# Reading a minibinder interface, substitution by substitution

A tryptophan near the amino terminus offers its broad indole ring to an approaching binder. It belongs to our target, a helix-turn-helix domain-containing protein from *Longimicrobium* sp.

Target sequence, possibly one domain of the protein: MMDGDMTWDEYMARRLQEPGYAAAHAVGRPFSNLTLNVWSLRETKGVTQEQLAEAAKTTRRRIASIERDEVNPTLLTISRIAFALGVTASDLLAEPDKAVIASARAVVEARIATWSVRRRGARGLLDEAEKQSKAPAARRRRAAA

Starting minibinder, 92 residues: MRSSRKLTKEEVRVLAKIEDEFASAPPEERTPENALALSAALANLSEEDLRELMRSIGIDPSKFSREELEILRKLRKEPGPEAFLEAFNPPQ

Structure prediction before any mutation:
């Protein structure tokens, strides 16, 4: 991308012309939709992966894999998840509803804002002997990048 | 409503850069939740916290200058946030 002078829509259209992207989009889009819809509906309803798994008669690991686009779940599994979430299987495969995505975004935004405030506040107020420099190590840390 | 204004050469470069870095993260980090978290961080966090969030989701923040991050913040706040999220919506 050497040249600017394009709108957002033109930028996206150009990316869609990259080798293999159009085919991957057509075949892969229902799986990406499933991932987004399951994750966003679950988060919006305040349901954990474990709770959804119980309601859908599957495992938490299976729910986690679906939310990472790492599996090809059966129609039965999709249908059970849809029922547990109060939607249809067709809803889970469709392009995500803007309202659902907006709700999931709001949940994540609140979580990020709260996390940031607590970190700064906890550091400044707790100071109980300051222990360690940064408690991000106390959470499940991802492999260092 | 999406913005129809023209993106500058630098905006295009930085947008493609962050998209490529997110796509290069480990597969378990390339999730819708992390895409939304990055978008939220651009809108709501200080630069320091934004860089820490980037690190936590597998994006090396040292590859981005302060100026590049400000470009991303500006793009995030413009009308048409769906377009920004579409840039992070990976195909299979």
């Amino acid at each position: 991308m050497m040249d600017g002078d394009m709108t957002w829509d033109e930028y996206m259209a150009r990316r869609l012309q990259e080798p293999g992207y159009a085919a991957a989009h057509a075949v892969g889009r229902p799986f990406s939709n499933l991932t987004l819809n399951v994750w966003s509906l679950r988060e919006t309803k305040g349901v954990t992966q474990e709770q959804l798994a119980e309601a859908a008669k599957t495992t938490r690991r299976r729910i986690a894999s679906i939310e990472r686009d790492e599996v090809n779940p059966t129609l039965l599994t999709i249908s059970r998840i849809a029922f547990a979430l109060g939607v249809t299987a067709s809803d889970l495969l469709a392009e995500p509803d803007k309202a659902v995505i907006a709700s999931a975004r709001a949940v994540v935004e609140a979580r990020i804002a709260t996390w940031s405030v607590r970190r700064r506040g906890a550091r400044g107020l707790l100071d109980e002997a300051e222990k360690q420099s940064k408690a991000p190590a106390a959470r499940r840390r991802r492999a260092a990048a | 409503m999406r913005s129809s204004r023209k993106l500058t050469k630098e905006e295009v470069r930085v947008l493609a850069k962050i998209e490529d870095e997110f796509a290069s993260a480990p597969p378990e980090e390339r999730t819708p939740e992390n895409a939304l978290a990055l978008s939220a961080a651009l809108a709501n966090l200080s630069e320091e916290d934004l860089r820490e969030l980037m690190r936590s989701i597998g994006i090396d923040p040292s590859k981005f200058s302060r100026e590049e991050l400000e470009i991303l913040r500006k793009l995030r706040k413009e009308p048409g946030p769906e377009a920004f999220l579409e840039a992070f919506n990976p195909p299979q």

Every structure and every effect on binding here comes from a model's prediction, and none is measured. Each candidate is made from the best design so far, called the reference, and compared with it.

## 1. p.Leu53Pro

What does proline do in helix 3, where binder Leu53 grazes target Ile112? The candidate is predicted to bind worse and is dropped. It cannot be placed reliably on the target, perhaps because proline, lacking an amide hydrogen, disrupts the helix.

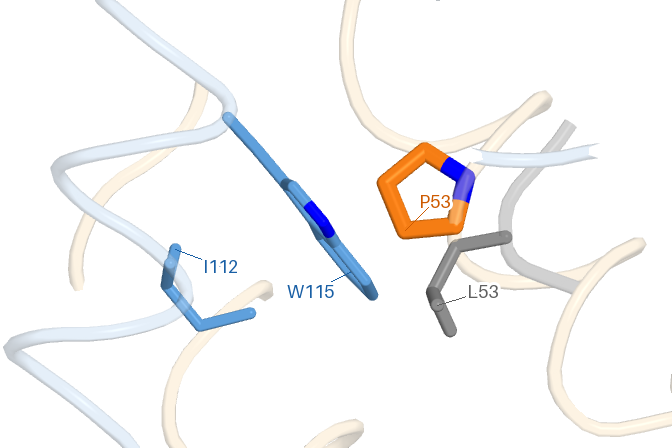
p.Leu53Pro, with the old side chain gray, the new one orange, and target Ile112 and Trp115 blue. These views use one predicted model apiece and draw its polar contacts as dashes; a bond that most other predictions lack is treated as absent in the text.

## 2. p.Arg76Met

Can methionine replace binder Arg76, which reaches from helix 4 to form a salt bridge with target Glu109? Predicted affinity is far lower, so arginine stays. No dependable complex emerges. Methionine is long but uncharged, suggesting that the ion pair helps position the starting design.

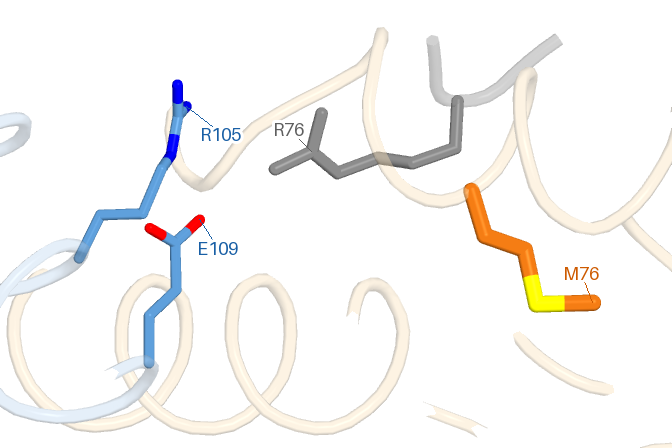
p.Arg76Met, laid onto the earlier pose beside target Arg105 and Glu109.

## 3. p.Pro91Glu

What if binder Pro91, a tail residue brushing target His25, becomes glutamate? The substitution is predicted to be tolerated, and the reference stands. The binder shifts, and glutamate finds no lasting partner, so this position probably contributes little.

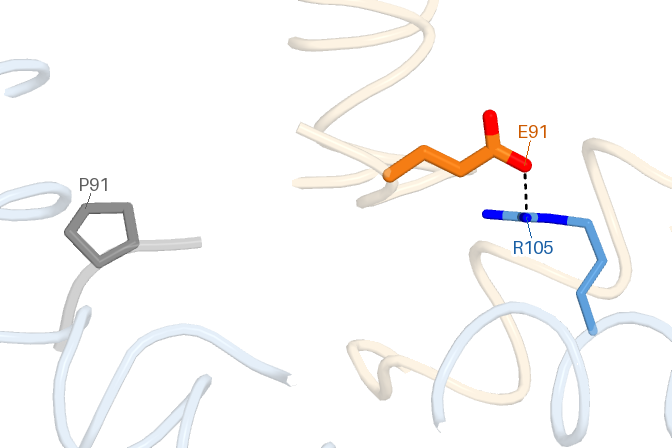
p.Pro91Glu near target Arg105, with the old binder laid onto the new pose.

## 4. p.Leu36Arg

Binder Leu36, in helix 2, rests against target Trp39, Ala104, Arg105 and Val108. How does arginine fare there? It is predicted to be severely damaging and is rejected. The model finds no convincing arrangement, plausibly because a positive charge suits neither a greasy patch nor a neighboring arginine.

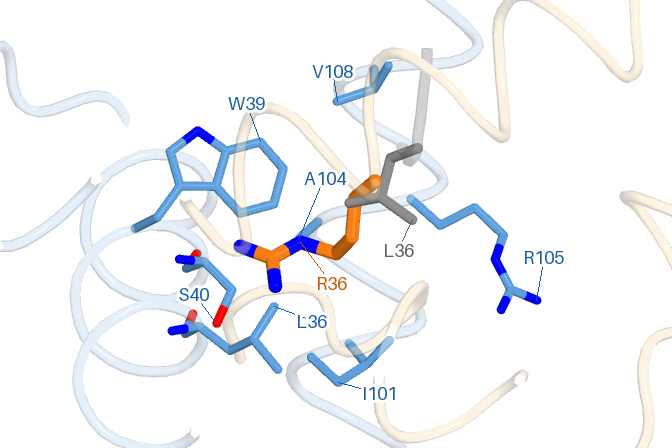
p.Leu36Arg, laid onto the earlier pose among target Trp39, Ala104, Arg105 and Val108.

## 5. p.Arg5Asn

Does it matter if binder Arg5, a loop residue skimming target Met6 and Thr7, becomes asparagine? Predicted affinity hardly moves, and we keep the reference. Asparagine touches those residues and target Trp8 only lightly. Elsewhere one salt bridge forms and another disappears, possibly offsetting each other.

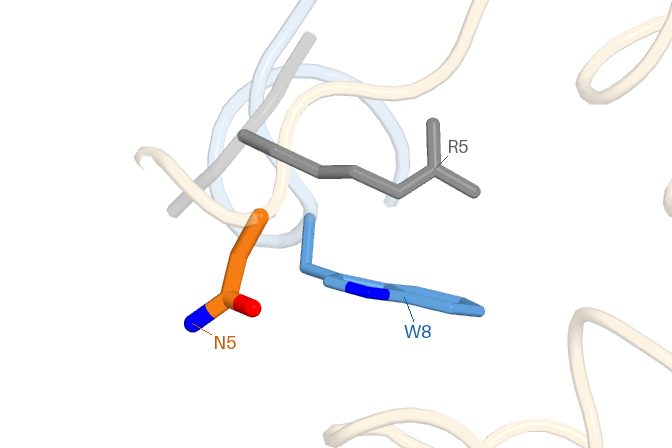
p.Arg5Asn beside target Trp8.

## 6. p.Pro90Glu

What does glutamate bring in place of binder Pro90, which just reaches target Ser32 from the tail? The candidate is predicted to bind about equally well and is not adopted. Glutamate only brushes target His25 and Ile101, apparently too lightly to matter.

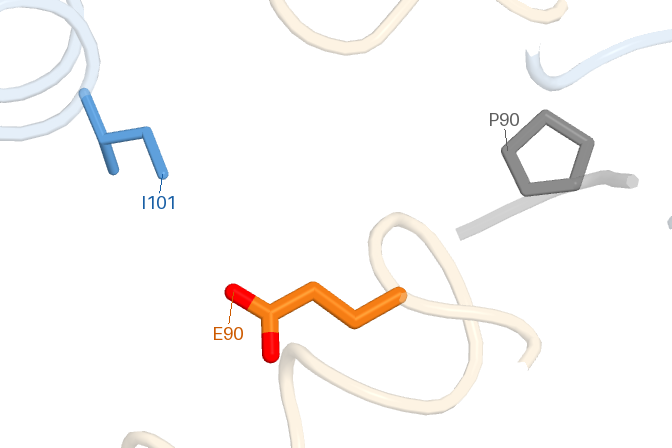
p.Pro90Glu near target Ile101, with the old binder laid onto the new pose.

## 7. p.Glu19Gln

In helix 1, binder Glu19 hydrogen-bonds to target Tyr11 and pairs with the charge of target Arg15. What happens with neutral glutamine? This candidate is predicted to bind better and becomes the reference. Gln19 both hydrogen-bonds to and lies against target Tyr11, Arg15 and Tyr21. Its amide can donate as well as accept hydrogen bonds, which likely suits this cluster better than a carboxylate.

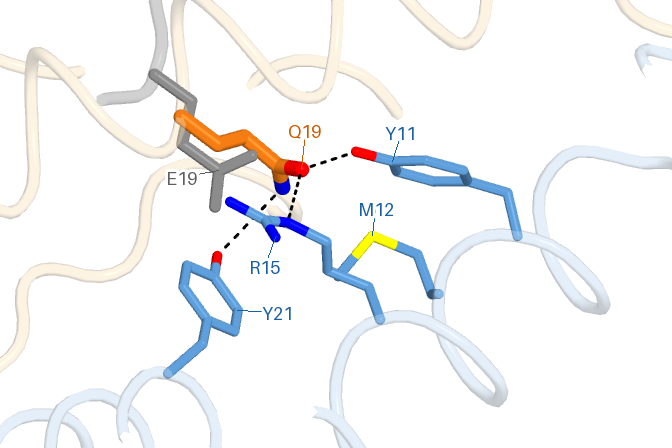
p.Glu19Gln among target Tyr11, Met12, Arg15 and Tyr21.

## 8. p.Glu28Ser and p.Pro79Tyr

Binder loop residue Glu28 has no stable partner, while Pro79 in helix 4 meets target Trp8. What comes of serine and tyrosine together? The pair is computed to be favorable, and both enter the reference. Ser28 grazes target Asp69 and Glu70, and Tyr79 retains the tryptophan contact. Less repulsion between acids or better aromatic packing could be responsible, but we cannot separate them.

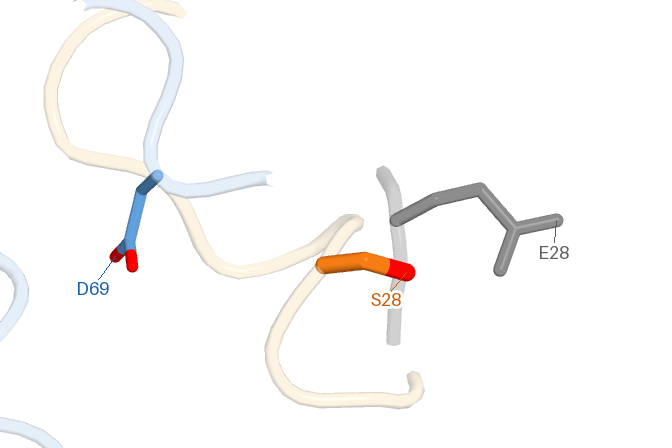
p.Glu28Ser beside target Asp69.

## 9. p.Leu7Pro

Binder Leu7, in a loop, makes backbone-to-backbone hydrogen bonds with target Asp5 and Met6 and nestles against target Thr7, Trp8 and Tyr11. Does proline fit? It gives a much poorer predicted binder, so leucine remains. Only a faint contact with target Met6 survives at this position. Proline cannot donate a backbone hydrogen bond, and the lost packing probably adds to the cost.

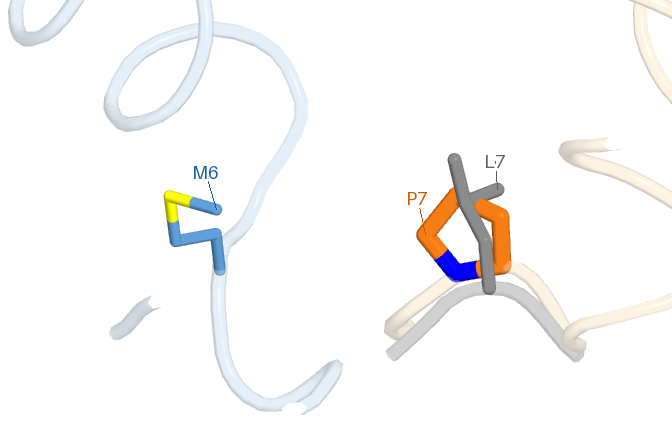
p.Leu7Pro near target Met6, with the old binder laid onto the new pose.

## 10. p.Ala16Phe and p.Pro32Arg

Binder Ala16, in helix 1, hydrogen-bonds through its backbone to target Tyr11, and binder Pro32, in helix 2, meets target Ser32, Thr35 and Leu36. What do larger side chains do? Predicted affinity is essentially unchanged, and neither is kept.

Phe16 preserves the bond and reaches target Arg15. Arg32 hydrogen-bonds with target Ser32 and Asn33, touches target Leu36 and Ile101, and forms a salt bridge with target Glu95. Repulsion from nearby target Arg29 may cancel these gains.

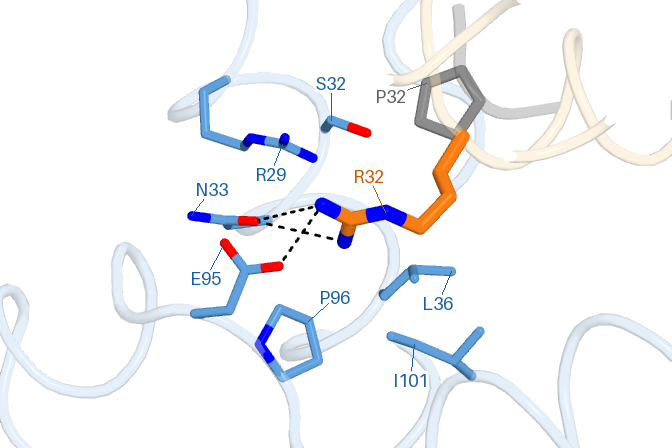
p.Pro32Arg among target Arg29, Ser32, Asn33, Leu36, Glu95 and Ile101.

## 11. p.Ala16Ser

And serine alone at binder Ala16, whose backbone bonds to target Tyr11? It is predicted to be tolerated, leaving the reference in place. The bond persists with alanine, phenylalanine and serine, as we would expect of a main-chain interaction.

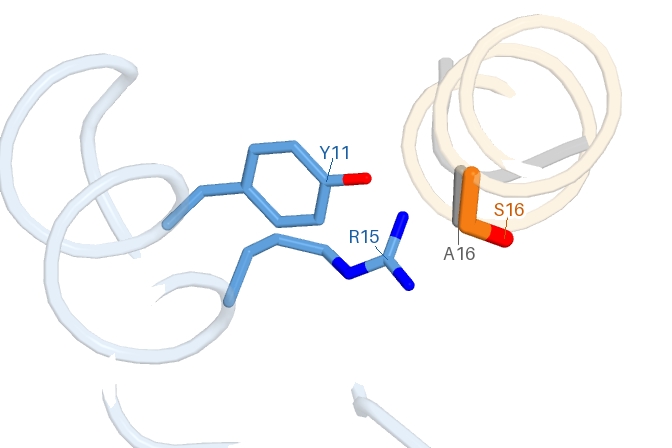
p.Ala16Ser beside target Tyr11 and Arg15.

## 12. p.Asp49Gly

What follows when glycine replaces binder Asp49, the helix 3 salt-bridge partner of target Arg119? The substitution is computed to be unfavorable and is discarded. Glycine merely skims target Trp115. The missing charge and a more flexible helix could both contribute.

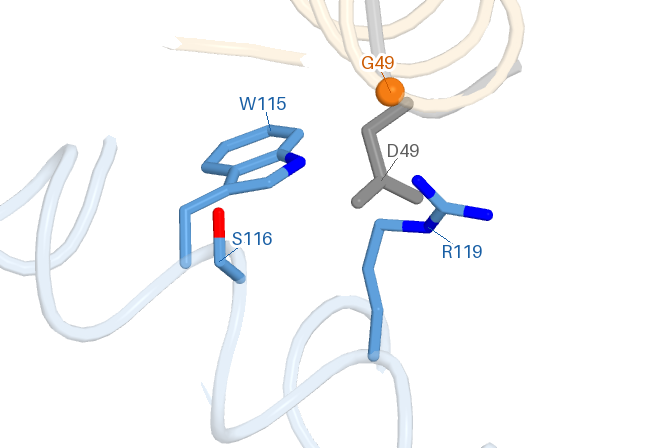
p.Asp49Gly near target Trp115, Ser116 and Arg119.

## 13. p.Leu85Tyr

Binder Leu85, in helix 5, lightly touches target Ile101. How does tyrosine compare? It is predicted to be advantageous and joins the reference. Tyr85 settles against that isoleucine, suggesting that the longer, aromatic side chain closes a gap.

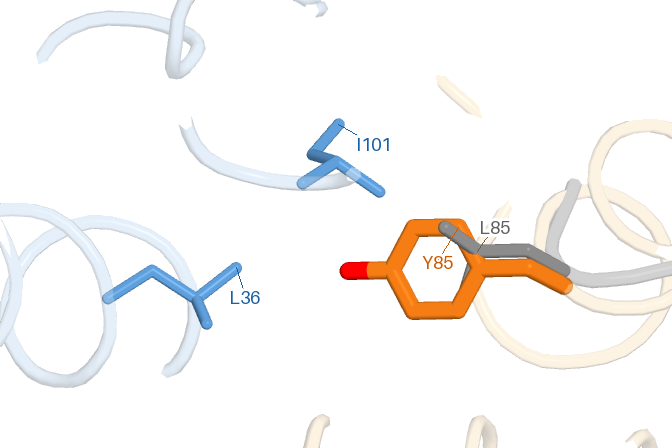
p.Leu85Tyr beside target Leu36 and Ile101.

## 14. p.Leu15Tyr and p.Phe84Asp

Binder Leu15 in helix 1 contacts target Trp8, Tyr11 and Met12, and binder Phe84 in helix 5 leans on the same tryptophan. Can tyrosine and aspartate take over? Predicted affinity is lower, and the reference holds. The binder shifts, Tyr15 misses the methionine, and Asp84 has no steady partner. Thinner hydrophobic cover around the indole is a likely cause, though neither substitution is isolated.

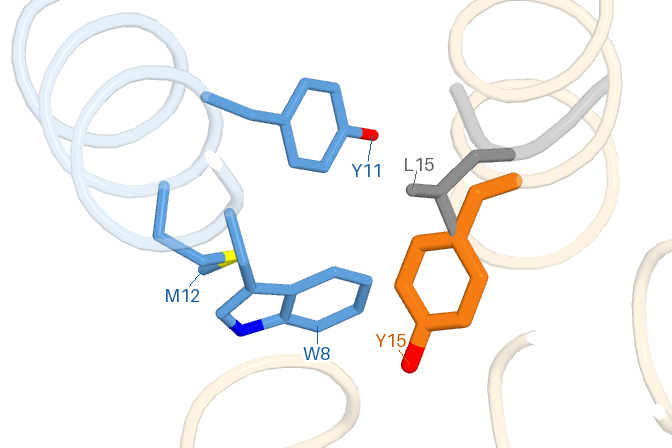
p.Leu15Tyr beside target Trp8, Tyr11 and Met12.

## 15. p.Ser28Trp and p.Glu33Leu

Binder loop residue Ser28 brushes target Asp69, while binder Glu33 in helix 2 grazes target Arg68, Val108 and Arg111. What if both become hydrophobic? The candidate is predicted to bind worse and is set aside. Trp28 lies against target Phe31, Glu70, Val71 and Asn72, and Leu33 against target Thr35. These gains do not explain the result, although contacts lost elsewhere, with target Arg105 and Arg29, might.

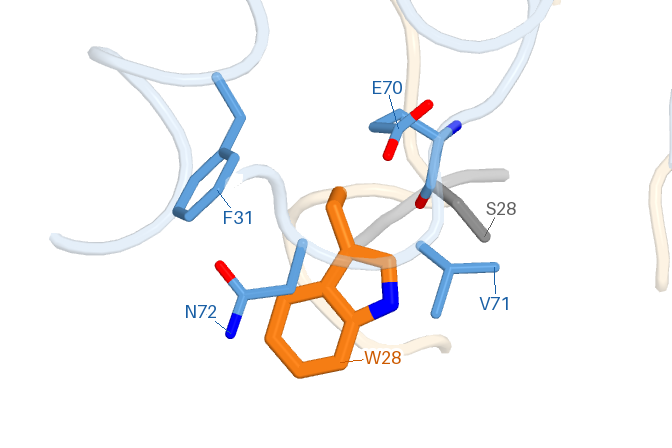
p.Ser28Trp among target Phe31, Glu70, Val71 and Asn72, with the old binder laid onto the new pose.

## 16. p.Ala40Leu

Binder Ala40, in helix 2, sits against target Glu109 and Ile112. What does extra bulk do? Leucine makes a poorer predicted binder, so alanine stays. Leu40 also reaches target Val108, but binder Pro81 loses target Arg105. The larger side chain may wedge the surfaces apart.

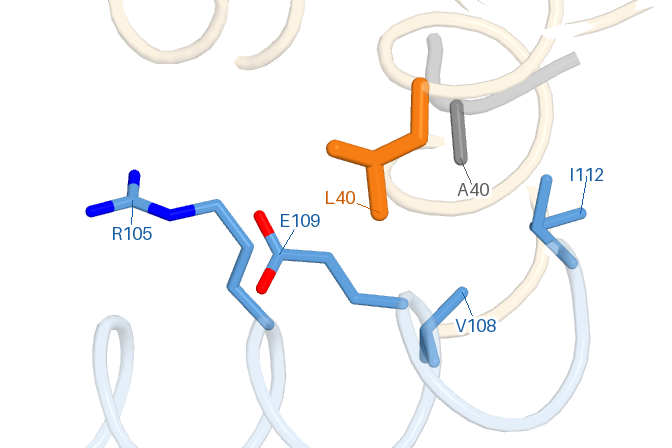
p.Ala40Leu among target Arg105, Val108, Glu109 and Ile112.

## 17. p.Leu7Val and p.Ala40Ile

How do beta-branched residues serve at binder Leu7, which runs along target Asp5 to Trp8 and Tyr11, and binder Ala40, which faces target Glu109 and Ile112? The pair is predicted to be damaging and is not retained. Val7 keeps the backbone bonds but packs only against target Met6, while Ile40 adds target Val108. Shorter reach at one position, crowding at the other, or both may be responsible.

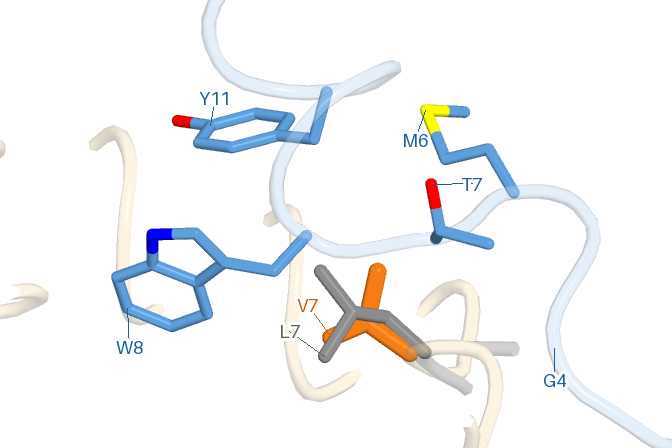
p.Leu7Val near target Met6, Thr7, Trp8 and Tyr11.

## What does this target want?

The best design carries p.Glu19Gln, p.Glu28Ser, p.Pro79Tyr and p.Leu85Tyr. It is predicted to bind far better than the start, with a confidently modelled interface.

Final sequence: MRSSRKLTKEEVRVLAKIQDEFASAPPSERTPENALALSAALANLSEEDLRELMRSIGIDPSKFSREELEILRKLRKEYGPEAFYEAFNPPQ

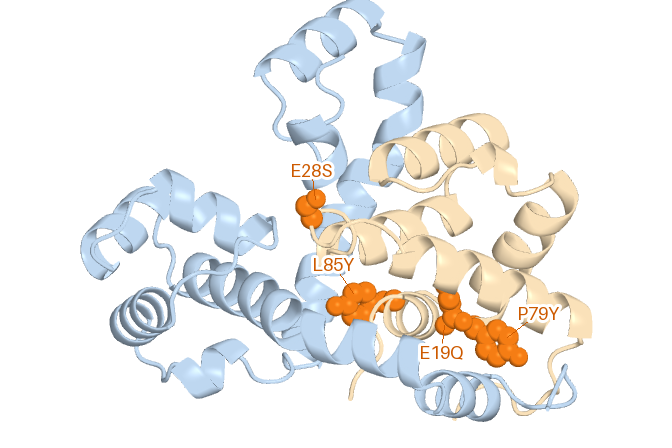
The final complex, with the target pale blue, the binder pale orange and the substituted side chains as orange spheres.

Around target Trp8 and Tyr11, the predictions favor hydrophobic cover from binder Leu7, Leu15, Tyr79 and Phe84, with the backbone at position 7 free to hydrogen-bond. Beside these, they prefer a neutral amide at binder position 19, linking target Tyr11, Arg15 and Tyr21.

Along the target helix running from Ile101, they favor a binder with tyrosine at 85, leucine at 36 and 53, small alanine at 40, and aspartate at 49 facing target Arg119 or Arg120. Binder Arg76 also appears worth keeping, although its starting salt bridge is not seen in the final interface.

They disfavor proline at binder positions 7 and 53, positive charge at 36, bulk at 40 and glycine at 49. Added contacts alone do not ensure higher predicted affinity, so check what each new side chain costs the rest of the interface.